Biochemist: An isoleucine near the C-terminus stands out on this target, a DUF1090 family protein from Duganella lactea, because separate helices of our 85-residue minibinder converge on it.

The target sequence is MKKYLMYLFLVASVAPGLAQAQSRREMCMEKCTAEPGMLNTARQQAHDAKLKQLQDQKAAATDPQVKKQLAEQEEAELEKYQTAVEKVCKHICSAFPQ

The starting binder is NNEEKKEKKRWKIIQQYKKELEKAGLDEKKIEKVALKYGRKFKKAGLPLDAVLQILKGLIEFVTGLSPKRAQKIVKKVEKKLKAD

Structural biologist: That is the target's Ile92. The binder reaches it with Trp11 and Ile14 from helix 1, and Ile55 and Leu59 from helix 3. All structures and binding outcomes here are computed estimates, not measurements. Each mutant is compared with the reference, the best design so far.

Biochemist: What does Arg10Phe do in binder helix 1?

Structural biologist: Predicted binding is stronger. Arginine only grazes the target's Ala95 and Phe96, whereas phenylalanine rests against both and Ile92. A nonpolar side chain probably suits that greasy patch better. Binder Glu3 also gains a salt bridge to target Arg24. This becomes the reference.

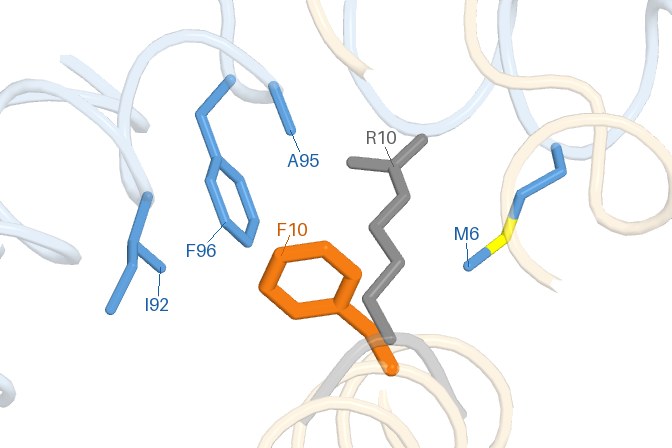
Arg10Phe near target Ile92, Ala95 and Phe96, with the old binder overlaid on the new pose, the old side chain gray, the new orange and target residues blue. Only one of the repeated predictions is pictured each time, with dashes for its possible hydrogen bonds; the text follows the consensus of the predictions, so the two can differ.

Biochemist: And Phe10Met, Glu22Leu and Pro48His together?

Structural biologist: A predicted loss. Met10 keeps only target Phe96, Leu22 trades faint contact with target Asn40 and Thr41 for faint contact with Ala42, and His48 loses the proline's contact with target Tyr7. Packing thins elsewhere too, but no single replacement can be blamed.

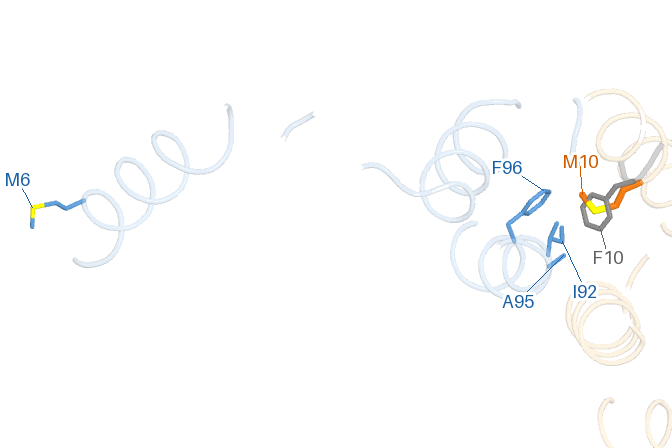
Phe10Met beside target Ile92, Ala95 and Phe96.

Biochemist: What about Glu3Tyr, Ile55Val and Phe62Leu?

Structural biologist: Predicted binding is far weaker, with no reliable placement of the binder. Tyrosine cannot keep Glu3's salt bridge, and valine shortens a side chain touching target Ile92. Leucine replaces a ring nestled among the target's Leu39, Arg43, Ala84, Val85 and Val88. Any of these could matter.

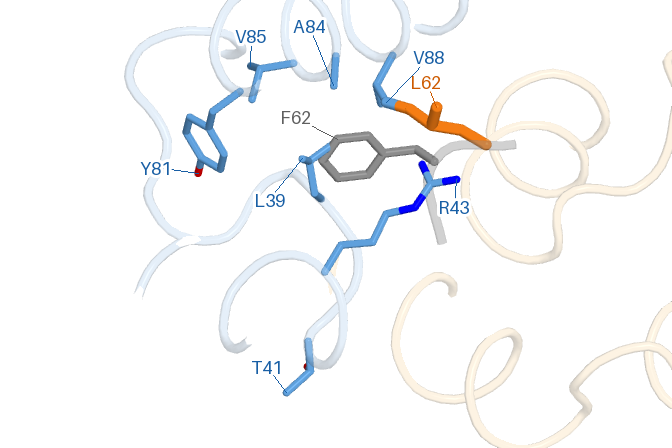
Phe62Leu among target Leu39, Arg43, Ala84, Val85 and Val88.

Biochemist: Lys6Trp, in helix 1?

Structural biologist: Predicted binding is essentially unchanged. Lysine lies against target Leu5 and Phe9, and tryptophan meets Phe96 instead, apparently an even exchange. Lys6 stays.

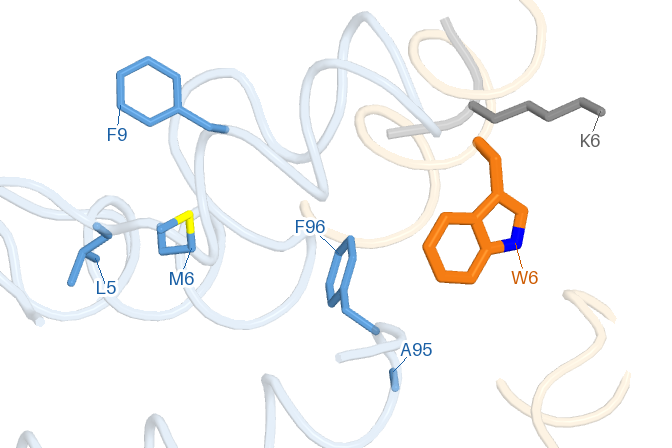
Lys6Trp near target Leu5, Phe9 and Phe96.

Biochemist: How does Phe10Met fare alone?

Structural biologist: About level in the prediction, although methionine keeps target Phe96 and lets go of Ile92 and Ala95. Phe10 stays, but the ring seems dispensable. The earlier loss therefore probably involves Glu22Leu, Pro48His or the combination.

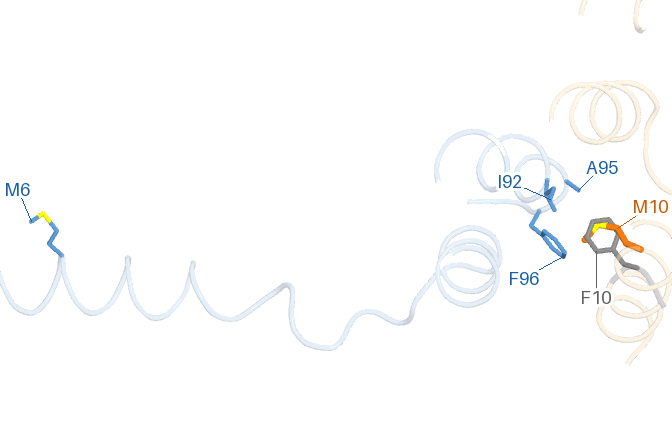
Phe10Met alone, with target Ile92, Ala95 and Phe96.

Biochemist: And Ala51Lys, in helix 3?

Structural biologist: No real predicted change. Alanine brushes target Ser94 and Ala95. Lysine presses against Ser94 but brings its positive charge near the target's Arg25, so added contact and repulsion may cancel. Ala51 stays.

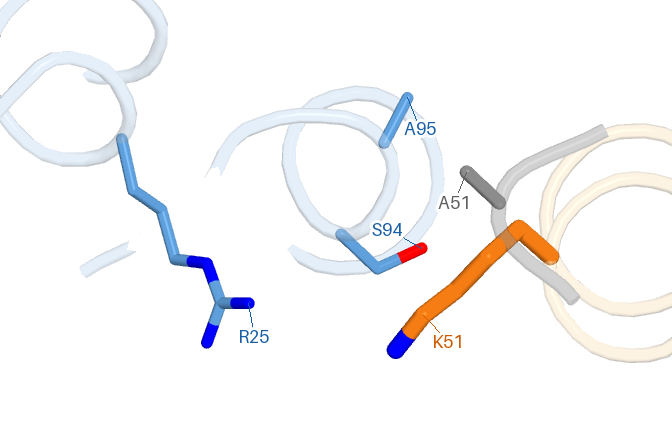
Ala51Lys near target Arg25, Ser94 and Ala95.

Biochemist: Suppose we pair Glu7Met with Phe62Leu.

Structural biologist: That brings a large predicted loss, and the binder shifts. Glu7 contacts target Phe96, which methionine only skims. Leu62 retains just Val88 from the target pocket that phenylalanine fills. Poor filling is a plausible cause, though the replacements are not separated.

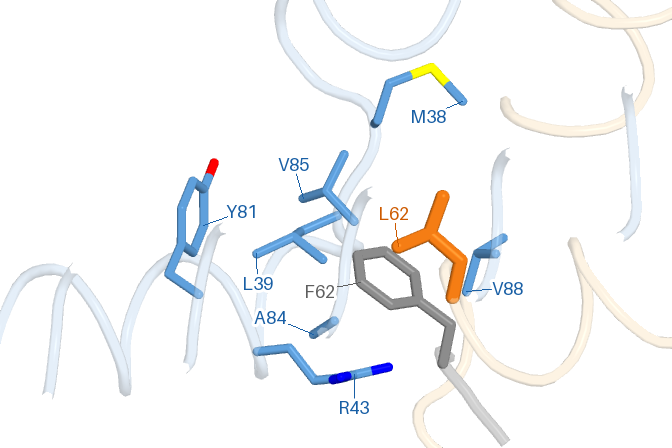
Phe62Leu with target Leu39, Arg43, Tyr81, Ala84, Val85 and Val88.

Biochemist: Leu47Trp with Ile55His?

Structural biologist: Much weaker predicted binding, without a dependable pose. Leu47, in a binder loop, touches target Leu10 and Ala95, while Ile55 touches Ile92. Tryptophan's bulk or histidine's polar ring may fit these nonpolar surfaces badly.

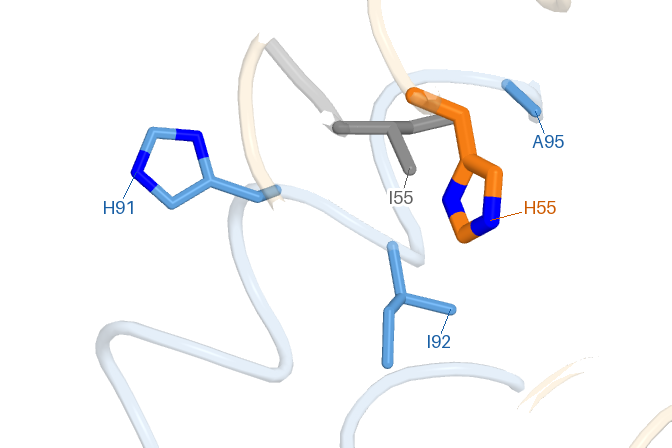
Ile55His beside target His91, Ile92 and Ala95.

Biochemist: What happens with Gln15Asp, Lys18Met and Ile55Thr?

Structural biologist: A predicted gain, and all three carry forward. Asp15 gives up glutamine's hydrogen bond to the target's Met38 backbone, and Thr55 only brushes His91 and Ile92. Met18 covers target Leu39 and Thr41 as lysine does, but without a charge, which may suit that loop. Binder Glu22 now settles against target Ala42 and hydrogen-bonds to its backbone. The credit cannot be divided.

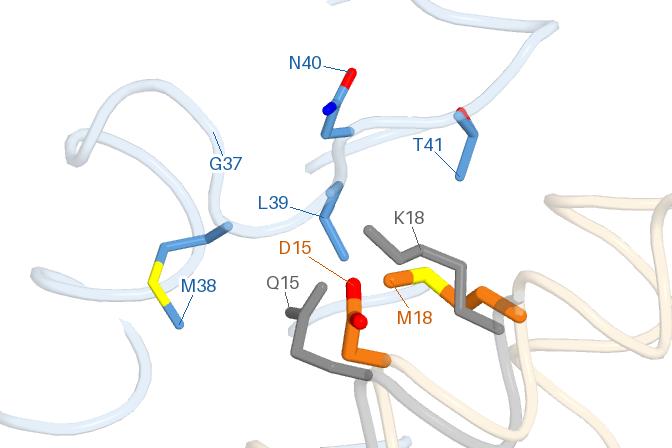
Lys18Met and Gln15Asp along the target loop from Gly37 to Thr41.

Biochemist: Leu59Phe, in helix 3?

Structural biologist: Predicted binding falls sharply, and no convincing pose emerges. Leucine fits against the target's Val88 and Ile92. Phenylalanine is also hydrophobic, so the likely trouble is size or shape.

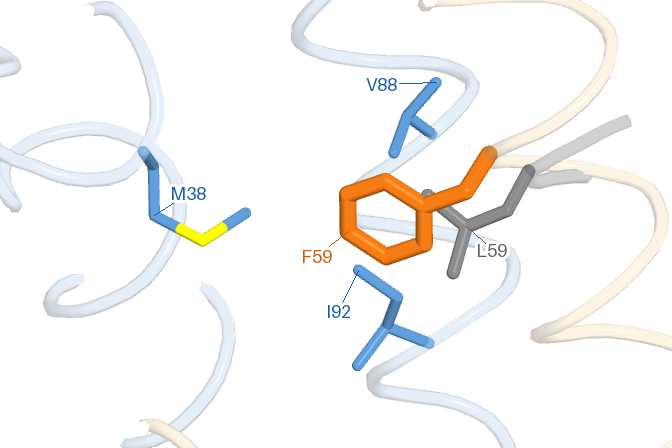
Leu59Phe near target Met38, Val88 and Ile92.

Biochemist: How about Trp11Met and Ala51Gln?

Structural biologist: The pair weakens predicted binding. Tryptophan spans target Cys28, Cys32, Met38 and Ile92, whereas methionine reaches Phe96 but abandons the cysteines. Gln51 loosens alanine's contact with target Ala95, and binder Gln54 loses its hydrogen bond to target His91. The missing broad ring may contribute, but it is not isolated.

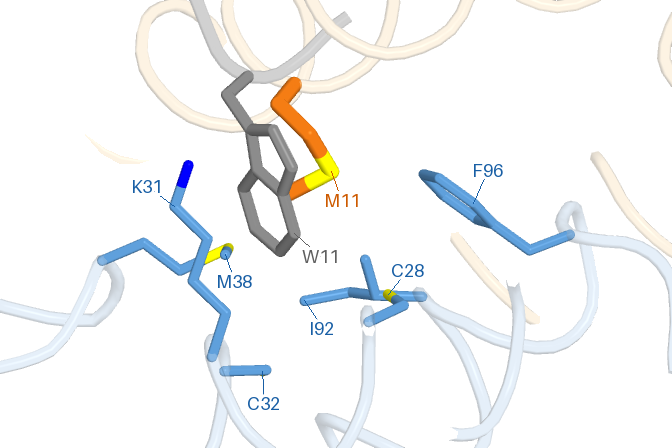
Trp11Met with target Cys28, Cys32, Met38, Ile92 and Phe96.

Biochemist: And Met18Lys, Ala51Pro and Gln54Glu?

Structural biologist: Another predicted loss. Lys18 leaves target Thr41 for Met38, and binder Glu22 loses its hold on target Thr41 and Ala42. Pro51 adds contact with target Ser94, though proline can strain a helix. Glu54 hydrogen-bonds to that serine instead of His91. The release of Glu22 is a possible explanation.

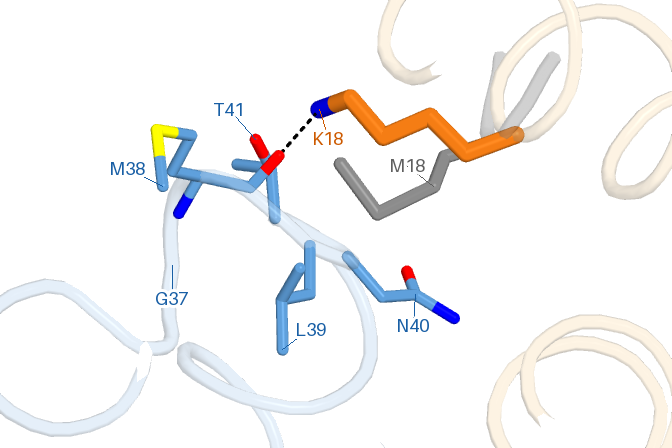
Met18Lys beside target Met38, Leu39 and Thr41.

Biochemist: Pro48Ser with Lys57Ala?

Structural biologist: Predicted binding is stronger, making this the reference. Neither position touches the target consistently, before or after, so their contacts do not explain it. The effect may be indirect: binder Gln54 now leans on target His91, and Thr55 hydrogen-bonds to that histidine's backbone.

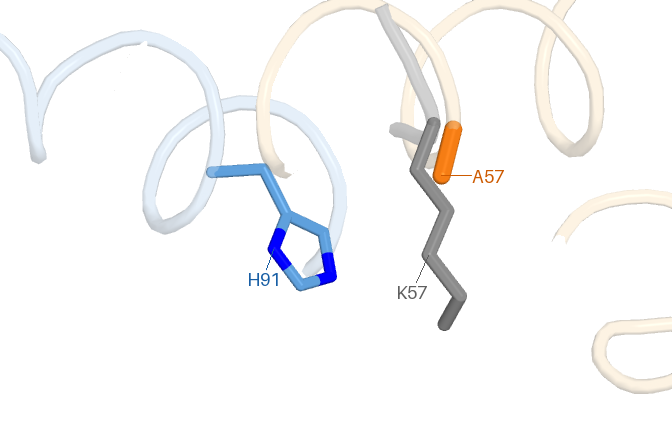
Lys57Ala with target His91.

Biochemist: What of Met18Phe and Phe62Met?

Structural biologist: A steep predicted loss, leaving the pose uncertain. Met18 lies on target Leu39 and Thr41, where a rigid ring may not fit. Phe62 fills its target pocket, now including Tyr81, and a slender methionine may leave gaps. Either could be responsible.

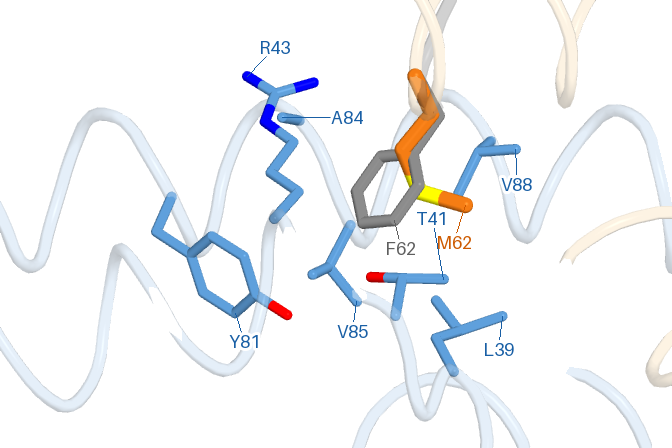
Phe62Met overlaid on the earlier design's pose, among target Leu39, Arg43, Tyr81, Val85 and Val88.

Biochemist: Glu22Leu by itself?

Structural biologist: Predicted binding is much weaker. Glutamate contacts target Thr41 and Ala42 and hydrogen-bonds to the Ala42 backbone. Leucine keeps only the Ala42 packing, and binder Met18 slips off target Thr41. This spot, where the target's loop enters a helix, seems to prefer a polar partner.

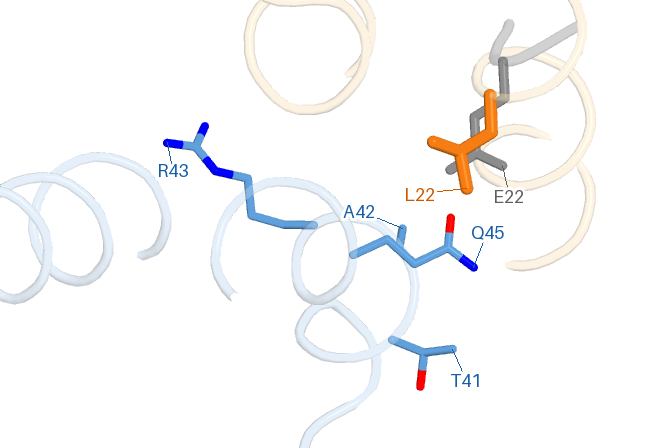
Glu22Leu near target Thr41, Ala42 and Arg43.

Biochemist: Gly58Phe, Leu59Pro and Val63Leu, all in helix 3?

Structural biologist: The predicted loss is large, with no trustworthy pose. Gly58 grazes target Val88 and His91, perhaps leaving no room for a ring. Proline removes the leucine that meets target Val88 and Ile92 and may kink the helix. Val63 only skims target Thr41, and leucine's effect there is unclear.

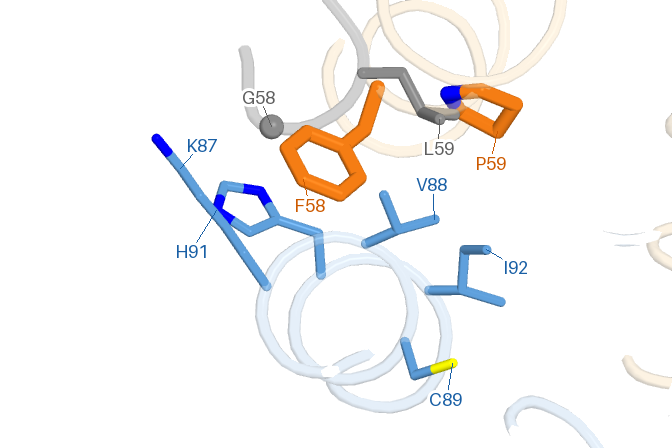
Gly58Phe and Leu59Pro facing target Val88, His91 and Ile92.

Biochemist: And Lys9Arg, in helix 1?

Structural biologist: Predicted binding holds steady. The charge is conserved and neither side chain makes lasting target contact. Lys9 stays.

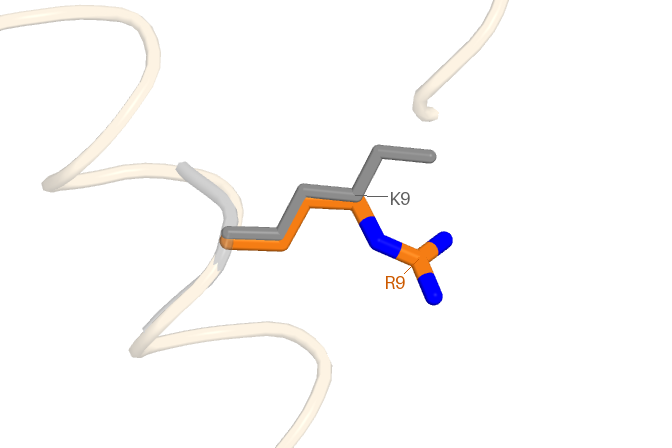
Lys9Arg, with no target residue close enough to be drawn.

Biochemist: Which design comes out best overall?

Structural biologist: The one carrying Arg10Phe, Gln15Asp, Lys18Met, Pro48Ser, Ile55Thr and Lys57Ala. Its predicted binding is far stronger than the starting binder's, and its interface is modelled confidently.

Its sequence is NNEEKKEKKFWKIIDQYMKELEKAGLDEKKIEKVALKYGRKFKKAGLSLDAVLQTLAGLIEFVTGLSPKRAQKIVKKVEKKLKAD

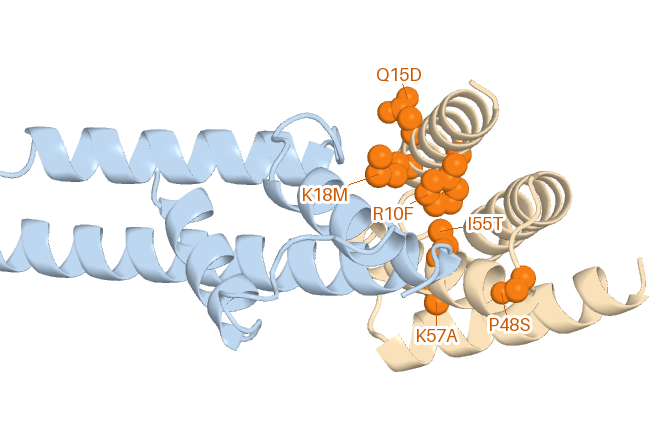
The final complex, with the target pale blue, the binder pale orange and side chains that differ from the start as orange spheres.

Biochemist: So what does this target want from a binder?

Structural biologist: The predictions favor a closely fitted hydrophobic center. Binder Phe10, Trp11, Ile14 and Leu59 surround target Ile92, with methionine also tolerated at 10. Phe62 fills the pocket between the target's Leu39 and its Tyr81 to Val88 stretch, and Met18 covers the target loop. Every mutant lacking Phe62 or Trp11 shows a predicted loss, though always alongside other replacements.

Around that center, they favor polar partners: binder Glu22 at the target's Ala42 backbone, and binder Gln54 and Thr55 at target His91. Binder Glu3, Glu7 and Glu61 form salt bridges with target Arg24, Lys31 and Lys87, respectively. The clearest things to avoid are phenylalanine at binder position 59 and leucine at 22. More tentatively, the predictions argue against shrinking the rings at 11 and 62, or putting proline or extra bulk on the contact face of helix 3.